Sequence changes in a minibinder against an RNA 2',3'-cyclic phosphodiesterase

The target was an RNA 2',3'-cyclic phosphodiesterase from Desulfuromonadales.

Target sequence: MKTVRAFIAAPLDGPVFEKIVRLQQELSAALPSVRWVRPETMHLTLAFLGDISEESLEKIGGSMLSIGSVFAPVTVDVGGLGAFPSLKRPRVVWLGLQNANTLCDLQMTITDMLRQLQVSWDDKPFKPHLTLGRCRQPVPAIDQRLAPFMERQCGHLRISRLVLYESQLTARGAIHLPRYETPLTGPSGGRH

Starting binder sequence: STAIVYIRADLSNTRRLRRLLALILVILKQRGVADEVIIYIIDIDDGSTERRHTDLKTGEVLD

Predicted starting complex, target first:
Amino acid sequence: MKTVRAFIAAPLDGPVFEKIVRLQQELSAALPSVRWVRPETMHLTLAFLGDISEESLEKIGGSMLSIGSVFAPVTVDVGGLGAFPSLKRPRVVWLGLQNANTLCDLQMTITDMLRQLQVSWDDKPFKPHLTLGRCRQPVPAIDQRLAPFMERQCGHLRISRLVLYESQLTARGAIHLPRYETPLTGPSGGRH
Amino acid sequence: STAIVYIRADLSNTRRLRRLLALILVILKQRGVADEVIIYIIDIDDGSTERRHTDLKTGEVLD
């Protein structure tokens, strides 16, 4: 059975994206040992699906339209730096998302859909963030090196669509191919 | 073809309602029994009614 590696995410664009890329460039100069993600691959991951069949990919793509019909675009604030699992043992350097209650509701609705479709996903607790880079080797005192940037705010990120991506590993890193998408066109009653 | 669905829910609890509506639409899409759906939401407290009309094939909100 042929499978594809897939994930559901929101793409980044607009003025906030330019500020995120600029921050990452400054960070890359300060922390050259980190493998910084290429700007064109940055996204807000909502669910990682692993390897799924083409049949499952199609079912998810179709059903995402149902989610898109009930959510208006979602806005979050972008700022604050951290690391997973911790600043003492950094493996992922990330940029935080604030005022994210509606984003968490969206993510929960996505996982309700996946459960209804009987599709497995990586069900770790959702921690809204943007991955900026990955540490392949220890980065001593990363907290001190990040300190000049910790209060940086990048503005508002407007999430106006969801994309189901296929991820392919190449010699130059991962590429993400959009397979299905939905705009967020639900009622905008001013409630968040 | 168009399905018509009536539900009773608290219209003031928009988070819970949105989640319920999403699940109803996913189920109806999965079952493939209609091209469109109209959902009438009848408020559990005062009986006021809201209407959601969705194209199940495209996800388009029709009003």

All structures and effects on binding were predicted by computer, and none was measured experimentally.

The first variant changed binder Leu11 to Arg, Lys29 to Tyr and Gln30 to Leu. Leu11, in a loop, had no lasting contact. In the first helix, Lys29 lay against target Gly62, while Gln30 hydrogen-bonded to target Gln116 and touched Leu117. The variant was a much better predicted binder and became the running best. Tyr29 covered target Gly62 and Ser63, Leu30 rested on target Lys59 and Leu117, and Arg11 remained free. Added nonpolar packing probably outweighed the lost hydrogen bond, although no single change could be credited.

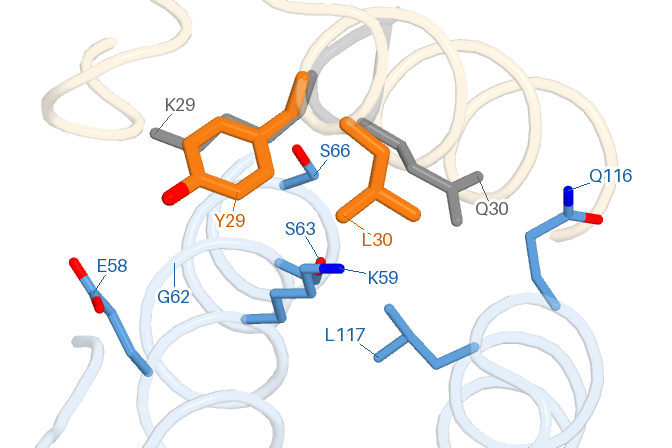
Lys29 to Tyr and Gln30 to Leu, with old side chains in gray, new ones in orange and target residues, including Lys59, Gly62, Ser63 and Leu117, in blue. Only one of the repeated predictions is pictured each time, with dashes for its possible hydrogen bonds; the text goes by what most predictions agree on, which may be fewer bonds.

The next variant changed Tyr29 to Ser and Lys57 to Leu. Tyr29 had covered target Gly62 and Ser63, and the loop residue Lys57 had grazed target Leu65. The pair was predicted to destabilize the complex greatly. Ser29 only brushed target Ser66, while Leu57 kept the same marginal contact, suggesting that removal of the tyrosine was the main cost.

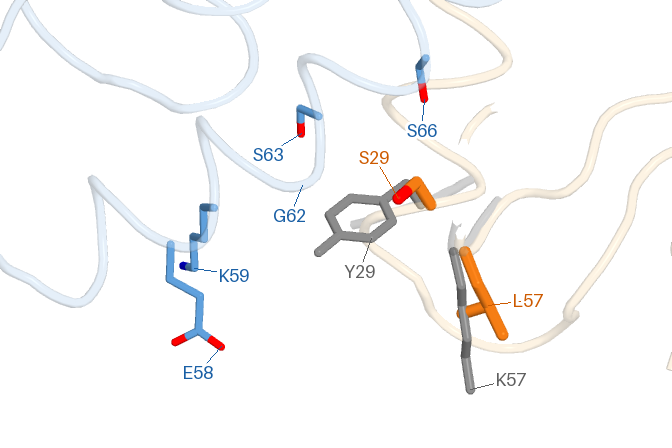
Tyr29 to Ser and Lys57 to Leu, shown with target Gly62, Ser63 and Ser66.

Arg11 to Met was combined with Leu23 to Ile. Arg11 had no regular partner, and Leu23, in the first helix, just reached target Gln116. The result was a poorer predicted binder. Met11 stayed free, and Ile23 lay against target Asp112. A nonpolar group beside that carboxylate may have been unfavorable.

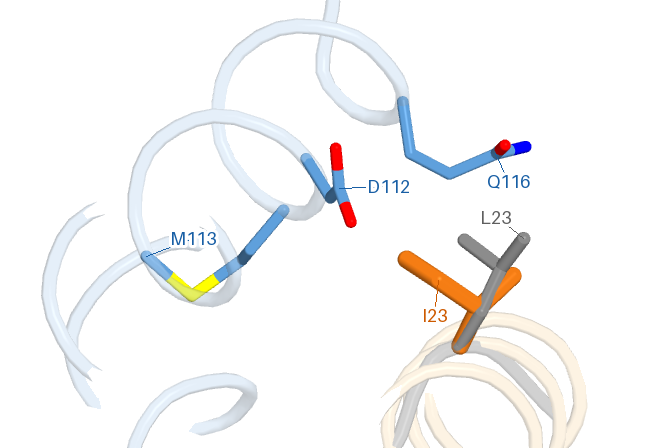
Leu23 to Ile beside target Asp112, Met113 and Gln116.

Another variant changed Arg19 to Leu, Val26 to Met and Arg52 to Lys. In the helix, Arg19 had touched target Met108 and formed a salt bridge with Asp112, and Val26 had sat against target Ser63 and Met113. Arg52, on the third strand, had skimmed target Pro187. This was a much poorer predicted binder. It could not be placed reliably on the target, so loss of the salt bridge and crowding at position 26 remained only possible causes.

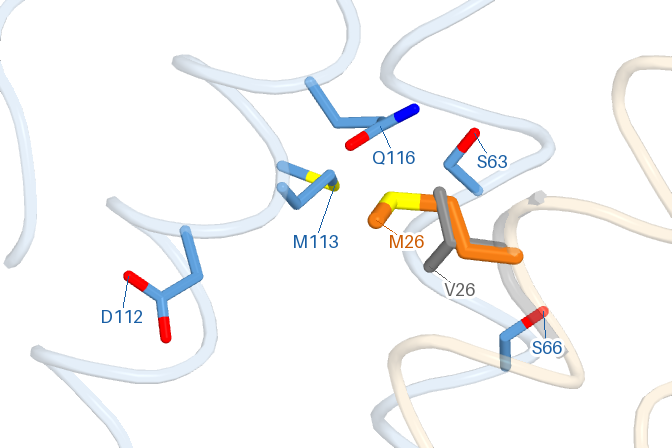
Val26 to Met with target Ser63, Met113 and Gln116.

Leu23 to Asp, Leu25 to Ala and Arg52 to Tyr came next. Leu25 had packed against target Ser66 and shared a backbone hydrogen bond with it, while Leu23 and Arg52 had lightly touched target Gln116 and Pro187, respectively. Together the changes were predicted to destabilize the complex severely. Asp23 sat near the like-charged target Asp112, and Ala25 scarcely reached Ser66. Repulsion and lost packing probably outweighed the new hydrogen bonds from Tyr52 to target Ser69.

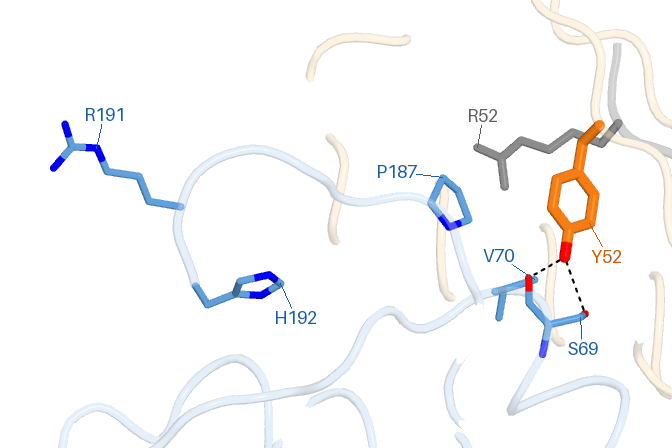
Arg52 to Tyr with target Ser69, Val70 and Pro187.

Within the first helix, one variant changed Leu17 to Met, Arg19 to Glu and Leu25 to Phe. Leu17 had no persistent contact, whereas Arg19 had paired with target Asp112 and Leu25 had rested on target Ser66. A much poorer predicted binder resulted. Its position on the target was uncertain, but reversing the charge opposite Asp112 plausibly turned attraction into repulsion.

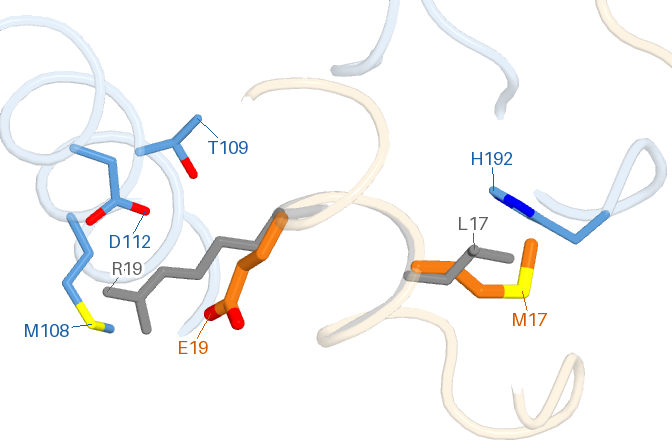
Arg19 to Glu and Leu17 to Met, laid onto the earlier design's pose, with target Met108, Thr109 and Asp112.

Tyr29 to Gln was tried with Glu50 to Ser and Val61 to Leu. Tyr29 had lain over target Gly62 and Ser63, the loop residue Val61 had touched target Ser69, and Glu50, on the third strand, had no stable partner. The set was predicted to destabilize the complex strongly. No dependable arrangement emerged, and either lost tyrosine packing or a poor fit of Leu61 could have contributed.

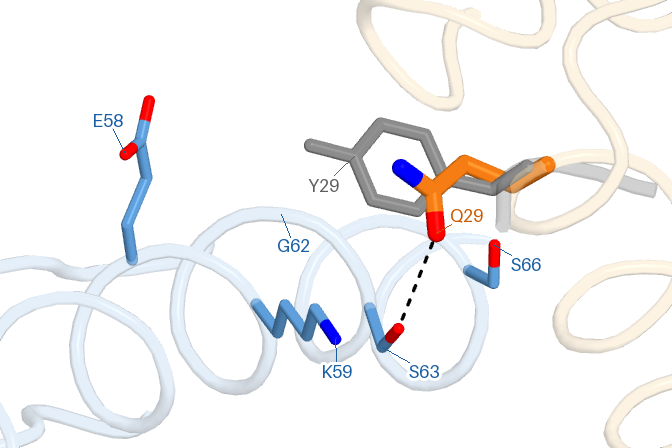
Tyr29 to Gln with target Gly62, Ser63 and Ser66.

The following variant changed Arg18 to Tyr, Tyr29 to Thr and Glu50 to Thr. Arg18 had stretched from the helix along target Val70 and Phe71 and formed a salt bridge with Asp105. Tyr29 had covered target Gly62 and Ser63, and Glu50 had been free. The variant was a far poorer predicted binder and had no reliable placement. It may have suffered from losing two separate anchors on the helix at once.

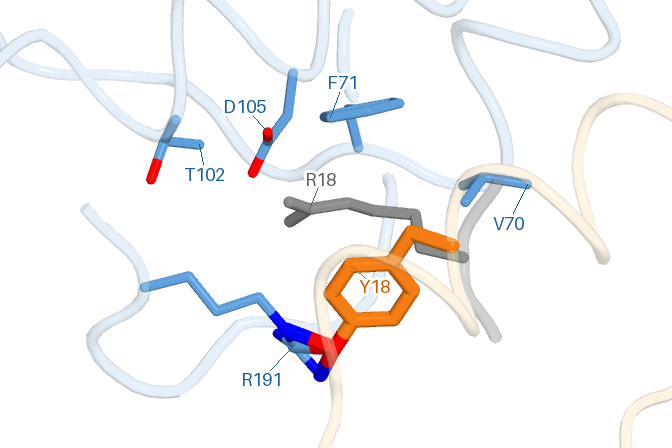
Arg18 to Tyr with target Val70, Phe71 and Asp105.

Thr14 to Pro was paired with Asp63 to Asn. Thr14, early in the helix, had grazed target His192, and Asp63, at the binder's C terminus, had no regular contact. Predicted binding was essentially unchanged, and the running best was kept. Neither new residue engaged the target. Proline was perhaps tolerated because it disrupts little near the start of a helix.

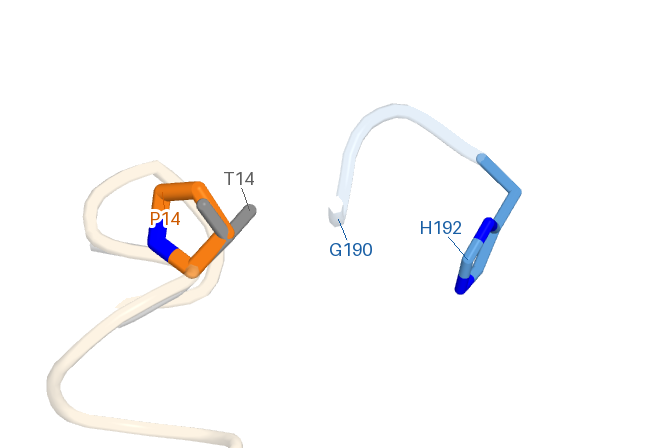
Thr14 to Pro with target Gly190 and His192.

A further variant changed Ala22 to Val, Tyr29 to His and Glu50 to Trp. Ala22, in mid-helix, had lightly touched target Ser66, Val70 and Thr109. Tyr29 had met target Gly62 and Ser63, while Glu50 had no partner. The combination was predicted to destabilize the complex. Val22 packed against target Ile67, Val70 and Thr109, His29 retained only Gly62, and Trp50 stayed free. Binder Val26 exchanged target Met113 for Gln116, so the bulkier Val22 or the smaller ring may have shifted the helix.

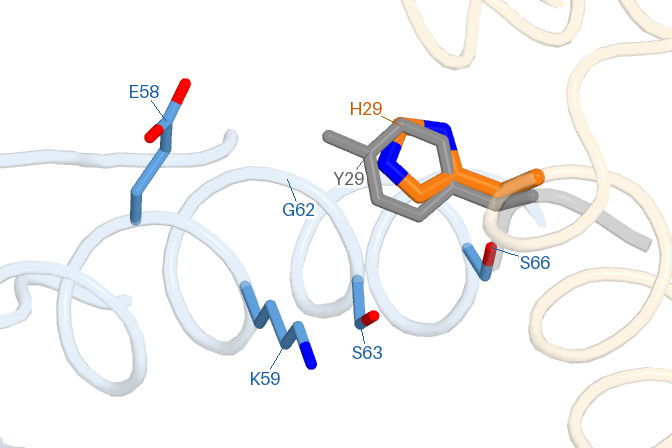
Tyr29 to His with target Gly62, Ser63 and Ser66.

Tyr29 to Phe, Arg31 to Lys and Asp63 to Asn were then made together. Of the old residues, only Tyr29 had consistently touched the target, at Gly62 and Ser63. This variant was a much poorer predicted binder. Phe29 kept both contacts and the other two residues made none, so the contacts did not explain the result. Because Asn63 had been tolerated earlier, the tyrosine hydroxyl or binder Arg31 may have mattered.

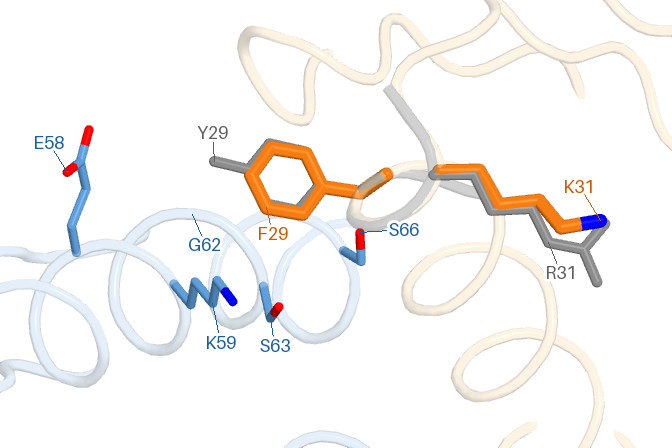
Tyr29 to Phe and Arg31 to Lys, shown with target Lys59, Gly62 and Ser63.

Two neighbors in the helix were changed next, Val26 to Ile and Ile27 to Thr. Val26 had contacted target Ser63 and Met113, and Ile27 had leaned on target Gln116. The pair was predicted to stabilize the complex, and both changes entered the running best. Ile26 kept the valine's contacts and also reached Gln116, to which Thr27 formed a hydrogen bond. Fuller packing and a polar partner for the glutamine amide may both have helped.

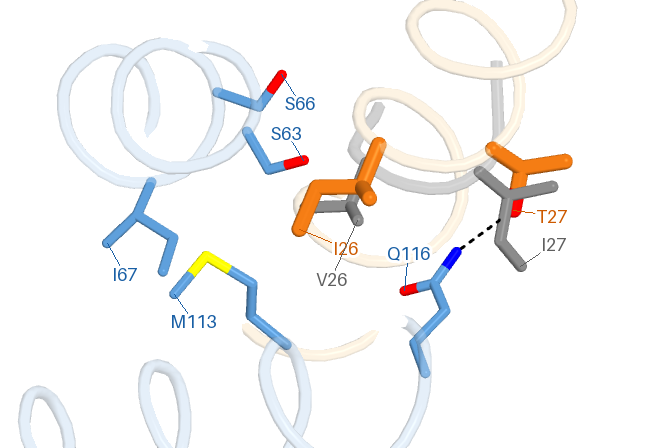
Val26 to Ile and Ile27 to Thr with target Ser63, Met113 and Gln116.

On that background, a variant changed Arg15 to Ser, Lys57 to Leu and Thr58 to Trp. Arg15, in the helix, had formed a salt bridge with target Asp105, and both loop residues had brushed target Leu65. It proved a far poorer predicted binder. Ser15 hydrogen-bonded to Asp105, Leu57 lost contact, Trp58 gained none, and binder Val61 came away from target Ser69. Two hydrophobic residues may have disturbed the loop, though their effect could not be separated from that of Ser15.

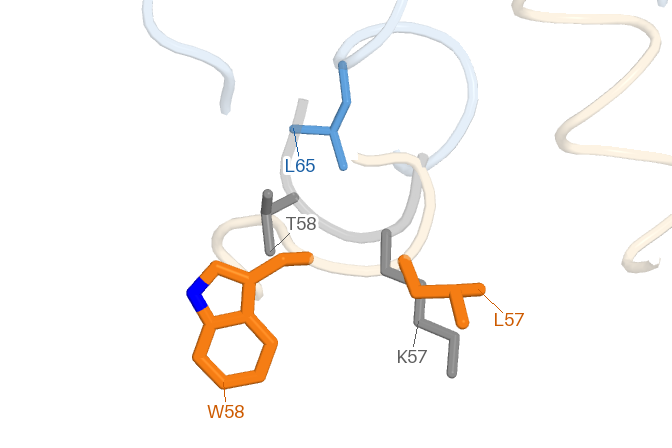
Thr58 to Trp and Lys57 to Leu with target Leu65.

Ile26 to Phe was combined with Val61 to Tyr. Ile26 had fitted against target Ser63, Met113 and Gln116, and Val61 against target Ser69. These changes were predicted to destabilize the complex markedly. Yet Phe26 added target Ser66, and Tyr61 hydrogen-bonded to the Ser69 backbone and reached target Pro187. Binder Leu23 lost its packing against Gln116, hinting that the larger rings displaced the helix, but the contacts gave no clear explanation.

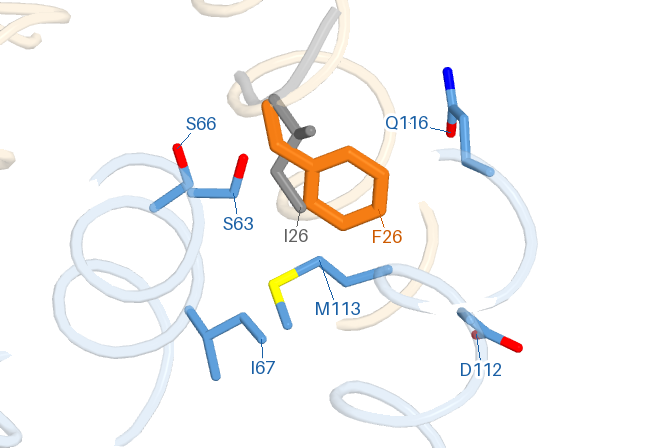
Ile26 to Phe with target Ser63, Ser66, Met113 and Gln116.

Another variant changed Thr14 to Val, Arg15 to Ala and Leu23 to Arg. Thr14 had skimmed target Gly189, Arg15 had paired with target Asp105, and Leu23 had packed against target Gln116 with a backbone hydrogen bond. This was a better predicted binder and became the running best. Val14 settled against Gly189, Ala15 touched Asp105 without a salt bridge, and Arg23 kept the backbone bond. Binder Arg18 gained hydrogen bonds to the backbones of target Val70 and Pro187. The small alanine may have let Arg18 reposition, and Arg23 may have suited the nearby target Asp112, although no salt bridge joined them.

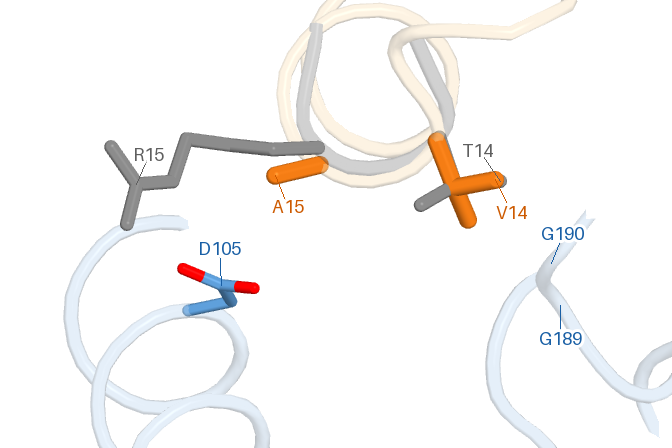
Thr14 to Val and Arg15 to Ala with target Asp105, Gly189 and Gly190.

That variant was the best overall and a much better predicted binder than the starting design, with a confidently modelled interface. It carried Arg11, Val14, Ala15, Arg23, Ile26, Thr27, Tyr29 and Leu30.

Final binder sequence: STAIVYIRADRSNVARLRRLLARILITLYLRGVADEVIIYIIDIDDGSTERRHTDLKTGEVLD

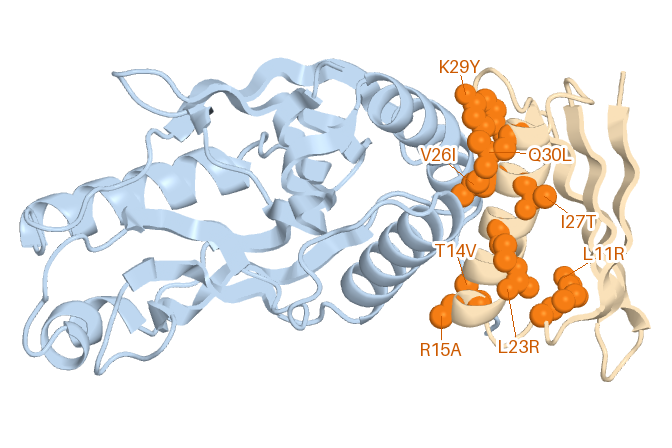
The whole final complex, with the target in pale blue, the binder in pale orange and side chains that differ from the start as orange spheres.

Overall, the predictions favored an interface carried by the binder's first helix, although every preference was inferred from changes made in groups. They favored arginine at position 18, against target Val70 and Phe71, and at 19, opposite target Asp112. Medium aliphatic side chains suited position 25 against target Ser66, 26 against Met113 and 30 against Leu117. Threonine at 27 offered target Gln116 a hydrogen bond, and tyrosine at 29 covered target Gly62 and Ser63. Valine at 14, alanine at 15 and arginine at 23 were favored together. Outside the helix, binder Asp43 and Asp46 paired with target Arg191, while binder Arg52 and Val61 touched target Pro187 and Ser69, respectively.

The predictions disfavored variants that replaced binder Tyr29, even with phenylalanine, removed Arg18 or Arg19, or put acidic residues near target Asp112. Variants with methionine or phenylalanine at 26, or bulkier nonpolar or aromatic residues at loop positions 57, 58 and 61, also fared poorly, even when they added contacts.